User: The target is a DUF5655 domain-containing protein from Actinomycetota, possibly just one domain of it.

Target sequence: MSVEDYLATAPEHERPVAAALIAHAAGLEEAVVEPVSVGLILKRRSTFVMARTMTRWVSLGISLPRVVADPAPDRKVQQYSSTYHHVWNVRTVDDLLPLLGLVDEAYEADA

Starting minibinder, 68 residues: MSEEDREAREELERLRETYRAAEEYFSHRARLYAEGGSSGRRSRRYLRAARFFRREREDAERRIRALQ

Predicted structure:
Amino acid sequence: MSVEDYLATAPEHERPVAAALIAHAAGLEEAVVEPVSVGLILKRRSTFVMARTMTRWVSLGISLPRVVADPAPDRKVQQYSSTYHHVWNVRTVDDLLPLLGLVDEAYEADA
Amino acid sequence: MSEEDREAREELERLRETYRAAEEYFSHRARLYAEGGSSGRRSRRYLRAARFFRREREDAERRIRALQ
Repeated sequence: MSVEDYLATAPEHERPVAAALIAHAAGLEEAVVEPVSVGLILKRRSTFVMARTMTRWVSLGISLPRVVADPAPDRKVQQYSSTYHHVWNVRTVDDLLPLLGLVDEAYEADA
Repeated sequence: MSEEDREAREELERLRETYRAAEEYFSHRARLYAEGGSSGRRSRRYLRAARFFRREREDAERRIRALQ
């Protein structure tokens, strides 16, 4: 499935958020955007972002080399080796925009 | 205006605003990378994104006017 096909079939609540995430990732030269059964992932050397489609929001997971408290994650931060998985519930592009700097940080850490 | 039309207008208003926010964000990033001396490719990708969100915002605005 292509990214274009994914957007064309995405639920209405997800489509603007997914489009903005995909657009942001297009500026990250080594990032690959992959549609998966549960949503979208961003990969560089590993998966550094996972966007899961929920009923009324997008669950945005970001793998970072530190624990982030602001903005406060919506789930308990889980450590996996040297990375920390954070999850935010994103309903609009306005919810997404403050997190895009963290997407940049995760991308850079996954060098 | 029917209840259905009122609900449709409110939903379109929400879509317009979310697309406007995205348009502004990607316009800003396009300028950032052009001024930072980055390759023109990154700047062009963000400008393309800004234009996409502008078209979506304009479409939502047209649909709102059609309900007036």

Where is the site?

Reply: It is mostly helical, running along target residues E12 to E29, with V93, L97, L100 and D104 alongside. Two binder helices face it. All structures and effects here are computed predictions, judged at the interface rather than measured.

User: What does Y46W do on the binder's second helix?

Reply: It is predicted to be helpful. Tyrosine lies against target H24 and G27, hydrogen-bonding to the H24 backbone. Tryptophan keeps that bond and the G27 contact and also bonds to the target's A23 backbone, although binder R42 loses its bond to G27. The broad ring probably suits the backbone that glycine leaves exposed. This variant becomes the current lead.

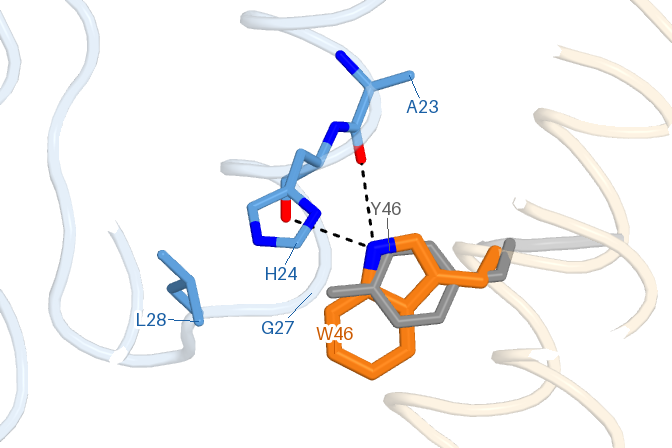
Y46W beside target A23, H24, G27 and L28, with the old side chain gray, the new one orange and target residues blue. Only one of the repeated predictions is pictured each time, with dashes for its possible hydrogen bonds; the text goes by what most predictions agree on, which may be fewer bonds.

User: And F26Y, on the first helix?

Reply: The prediction is deleterious. Phenylalanine rests on target A20, A23 and H24. Tyrosine hydrogen-bonds to H24 but leaves both alanines, while binder Y25 loses its hold on H24. That trade appears unfavorable in this background.

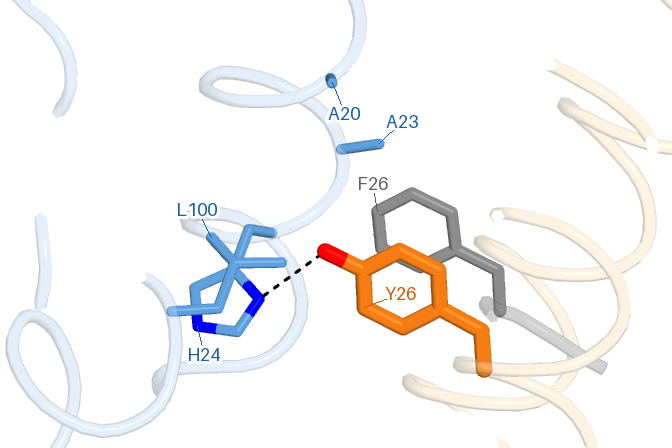
F26Y with target A20, A23, H24 and L100.

User: What about W46V?

Reply: It is predicted to be very harmful, leaving no reliable binding pose. Valine cannot make tryptophan's side-chain hydrogen bonds and is probably too short to cover target G27.

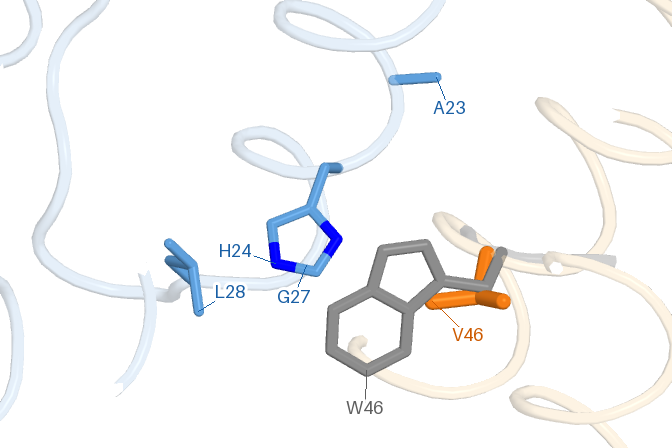
W46V laid onto the earlier pose, near target A23, H24 and G27.

User: How does F26W fare?

Reply: It is predicted to be strongly deleterious, with no dependable placement of the binder. The larger ring may not fit where phenylalanine meets target A20, A23 and H24.

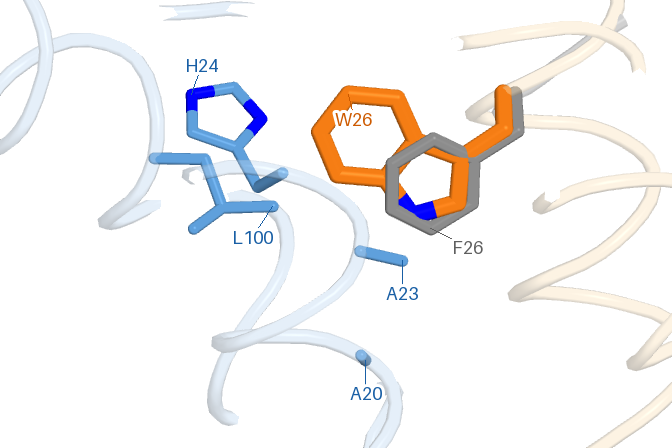
F26W superimposed on the earlier pose, by target A20, A23 and H24.

User: And F26L?

Reply: Leucine is also predicted to be very harmful, and the pose becomes uncertain. It is nonpolar but lacks a flat ring, so shape seems to matter on this patch. F26 stays.

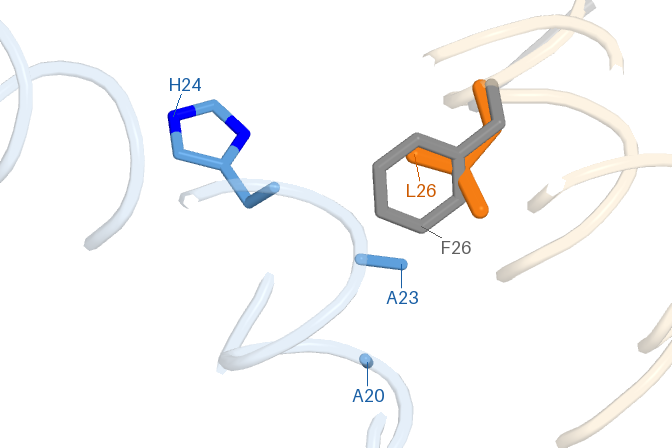
F26L placed on the earlier pose, with target A20, A23 and H24.

User: What happens with W46Y and F53Y together?

Reply: The pair is predicted to be severely deleterious, yielding no trustworthy complex. The starting design holds a pose with Y46, so suspicion falls on Y53. Phenylalanine there sits on target A19 and A20, whose methyl groups offer a hydroxyl no partner.

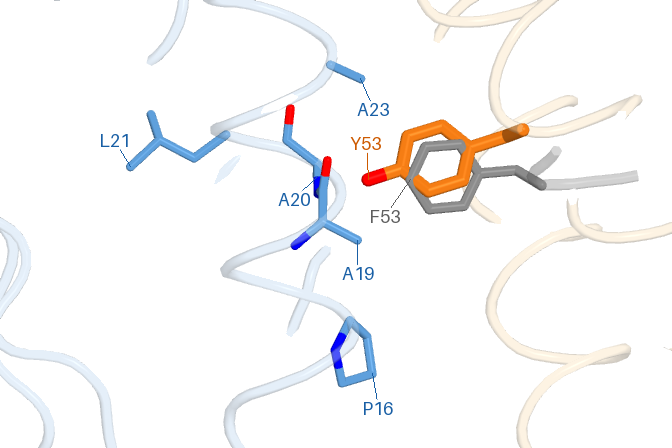
F53Y near target P16, A19, A20 and A23.

User: What about F53M alone?

Reply: A strongly harmful effect is predicted, again without a convincing pose. Flexible methionine may cover the target's alanines less well than a rigid ring.

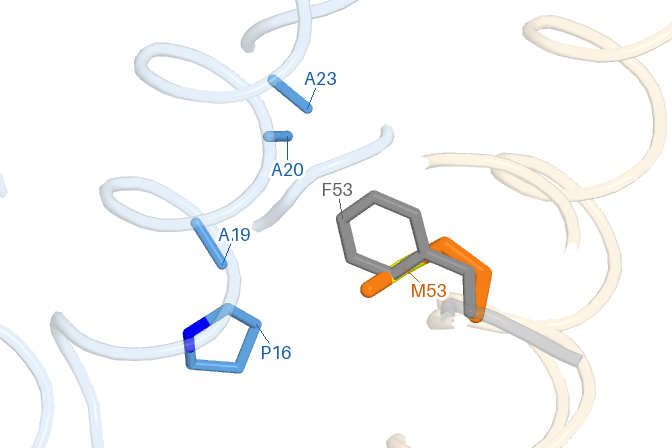
F53M overlaid on the earlier pose, beside target P16, A19, A20 and A23.

User: What does T18A do on the first helix?

Reply: It is predicted to be highly beneficial. Alanine touches target P16 and V93 just as threonine does, while binder L15 gains contact with target E12, and binder F53 with target A23. A small, nonpolar, helix-favoring residue may let the surfaces settle together. This is now the current lead.

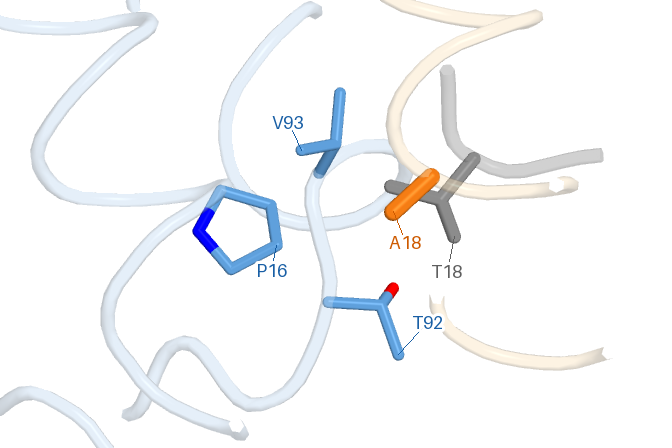
T18A among target P16, T92 and V93.

User: And A22L with E35A?

Reply: Together they are predicted to be helpful. Binder A22 only grazes target V93, whereas leucine reaches P16, A20 and V93, plausibly filling a nonpolar gap. Position 35 has no lasting target contact either way. Binder W46 gains target L28, and binder F53 loses target A20. Leucine is the likelier cause, but neither substitution is isolated. Both enter the current lead.

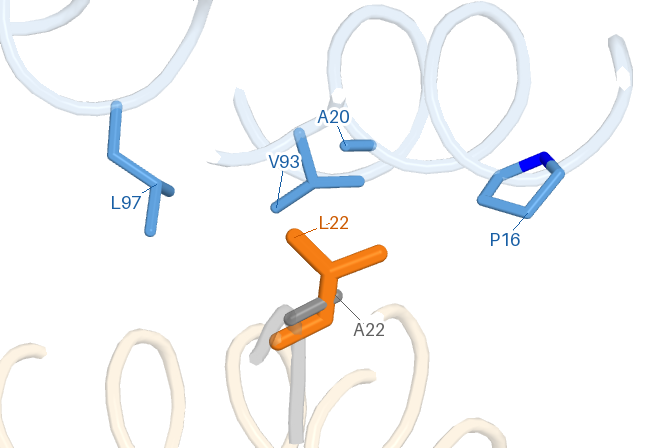
A22L with target P16, A20, V93 and L97.

User: What about reversing a charge with E11R?

Reply: That is predicted to be neutral. Glutamate merely brushes target H13, and arginine finds no steady partner, so the current lead stays.

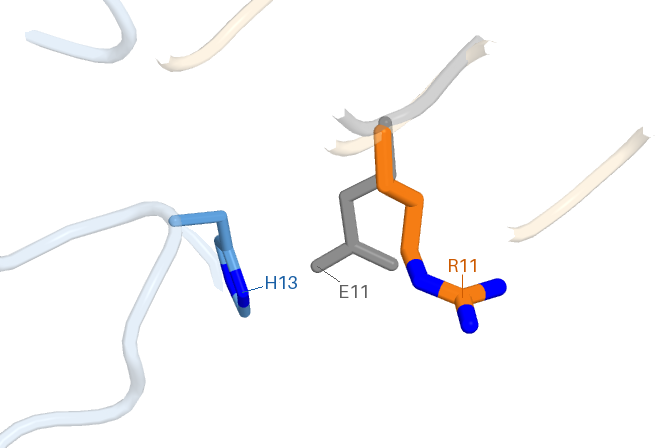
E11R near target H13.

User: How does L22Y do?

Reply: It is predicted to be very deleterious, and no credible pose remains. The space leucine fills between target P16, A20 and V93 is probably too tight or too nonpolar for tyrosine.

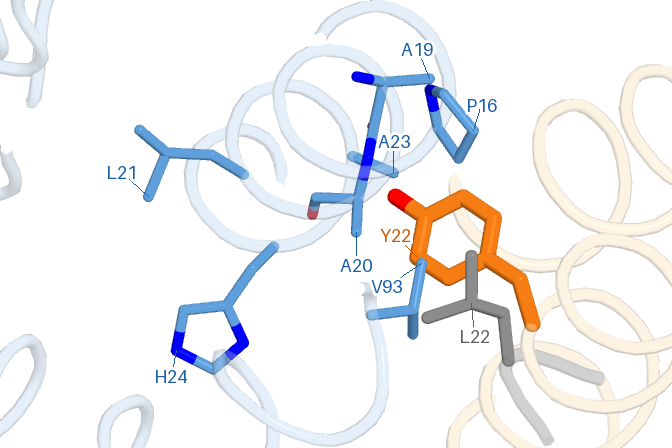
L22Y amid target residues including P16, A20 and V93.

User: What does F26Y do in the current lead?

Reply: This time it is predicted to be harmless, though no improvement. Tyrosine again trades target A20 and A23 for a hydrogen bond to H24, and binder Y25 again loses H24. Here binder F53 picks up target A20 and binder W46 picks up target H24, which may compensate. F26 is retained.

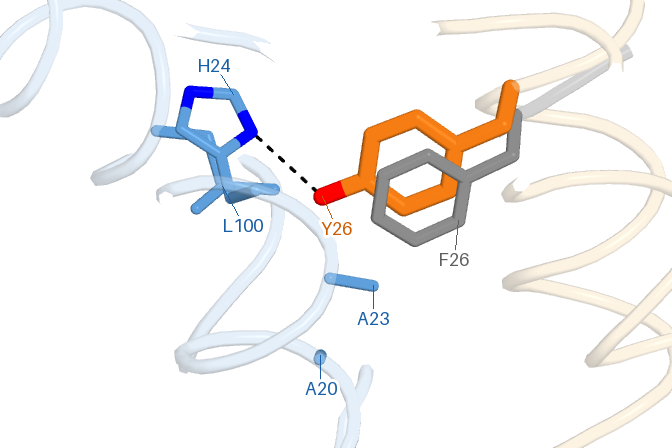
F26Y shown against target A20, A23, H24 and L100.

User: And E11R combined with L15F?

Reply: The predicted result is neutral. Phenylalanine touches target E12 and P16, as leucine does. Binder R11 now forms a salt bridge with E12, but binder R63 loses its own, and binder L22 slips off P16. Gains and losses may cancel, and neither substitution is kept.

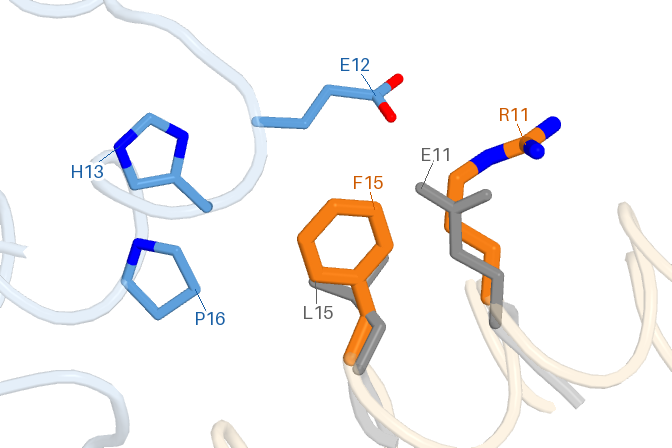
L15F and E11R with target E12, H13 and P16.

User: What about L47A, on the second helix?

Reply: It is predicted to be harmless, without benefit. Neither side chain steadily touches the target, so L47 stays.

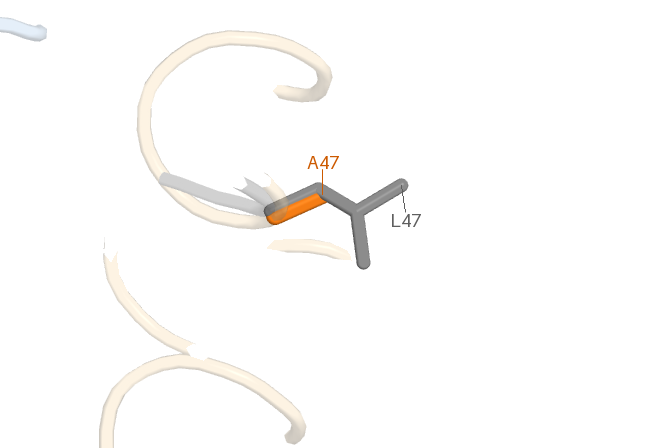
L47A, with no target residue close enough to draw.

User: And H28G, on the first?

Reply: This too is predicted to be neutral and is not adopted. Neither residue engages the target, and glycine's usual cost to a helix does not show in the outcome.

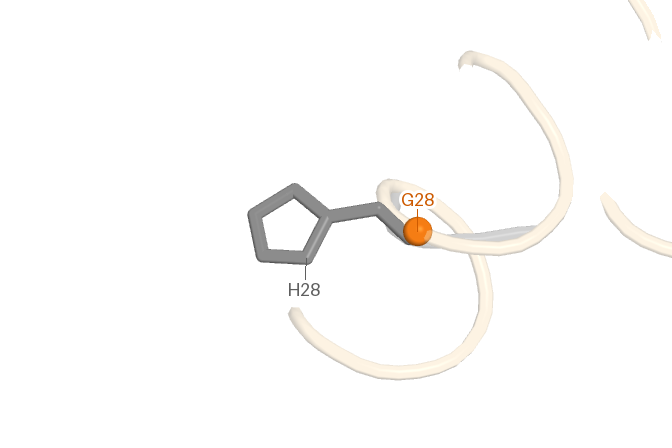
H28G, with no target residue near enough to show.

User: How does A21K fare?

Reply: A neutral effect is predicted. Alanine only skims target V93 and L97, while lysine meets target D94 in a salt bridge. Such a pair may gain little at a water-exposed edge. A21 remains.

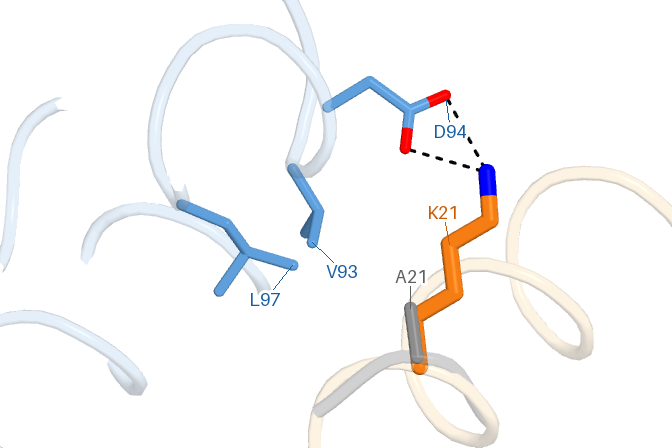
A21K beside target V93, D94 and L97.

User: What does R42Q do?

Reply: It is predicted to be harmless but no better. Glutamine lies against target E29 like arginine and adds a hydrogen bond to the target's G27 backbone. The charge seems dispensable here, though the current lead keeps R42.

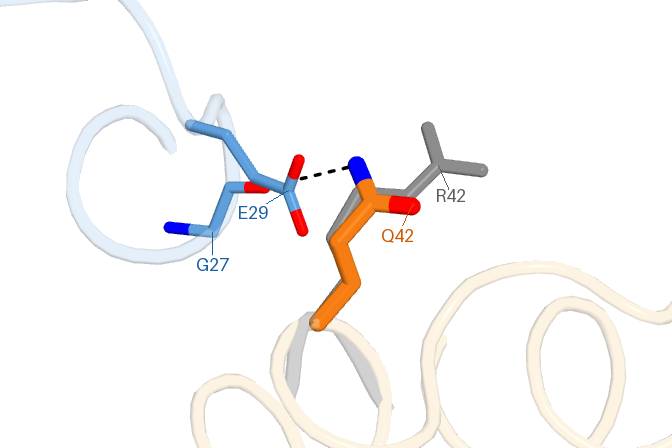
R42Q with target G27 and E29.

User: And R29K?

Reply: The substitution is predicted to be harmful. Lysine preserves arginine's contact with target H24 and salt bridge to target D104. However, binder Y25 loses H24 and binder R42 loses target E29, despite gains by binder W46 and F53. Arginine's flat tip may organize its neighbors better, but Y25 also loses H24 in the neutral F26Y variant, so the contacts do not fully explain this.

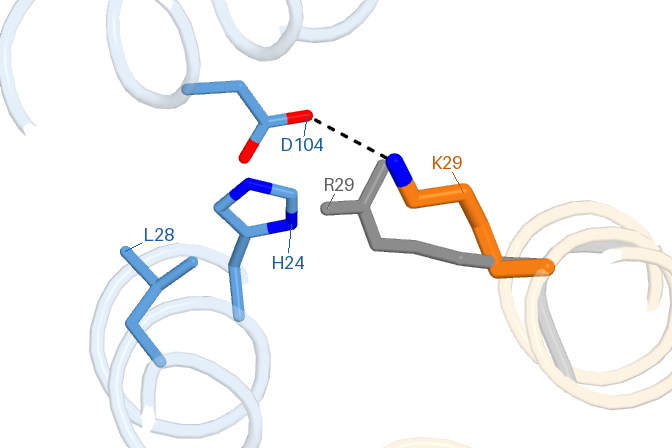
R29K near target H24, L28 and D104.

User: Which design comes out best overall?

Reply: The variant carrying T18A, A22L, E35A and Y46W is predicted to be far better than the start, with a confidently modelled interface.

Final sequence: MSEEDREAREELERLREAYRALEEYFSHRARLYAAGGSSGRRSRRWLRAARFFRREREDAERRIRALQ

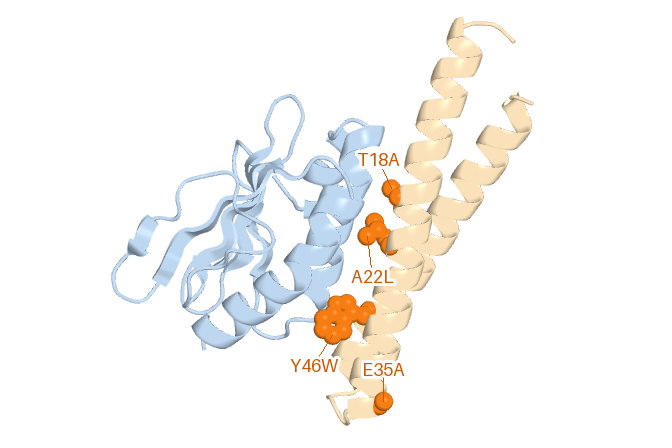
The final complex, with the target pale blue, the binder pale orange and the side chains that differ from the start as orange spheres.

User: What does this target want from a binder?

Reply: The predictions favor closely fitted nonpolar side chains over the target's P16, A19, A20, A23 and V93. That means small alanine at binder position 18, leucine at 22, and phenylalanine at 26 and 53. They favor tryptophan at 46, covering target G27 and hydrogen-bonding to nearby backbone. Arginine is preferred over lysine at 29, facing target D104, beside binder Y25, which touches target H24, L97 and L100.

The substitutions tried at binder positions 11, 15, 21, 28, 42 and 47 make little predicted difference, even when they add a salt bridge or hydrogen bond. The predictions argue against valine at 46, leucine or tryptophan at 26, tyrosine at 22, and methionine or probably tyrosine at 53. Tyrosine at 26 is neutral at best.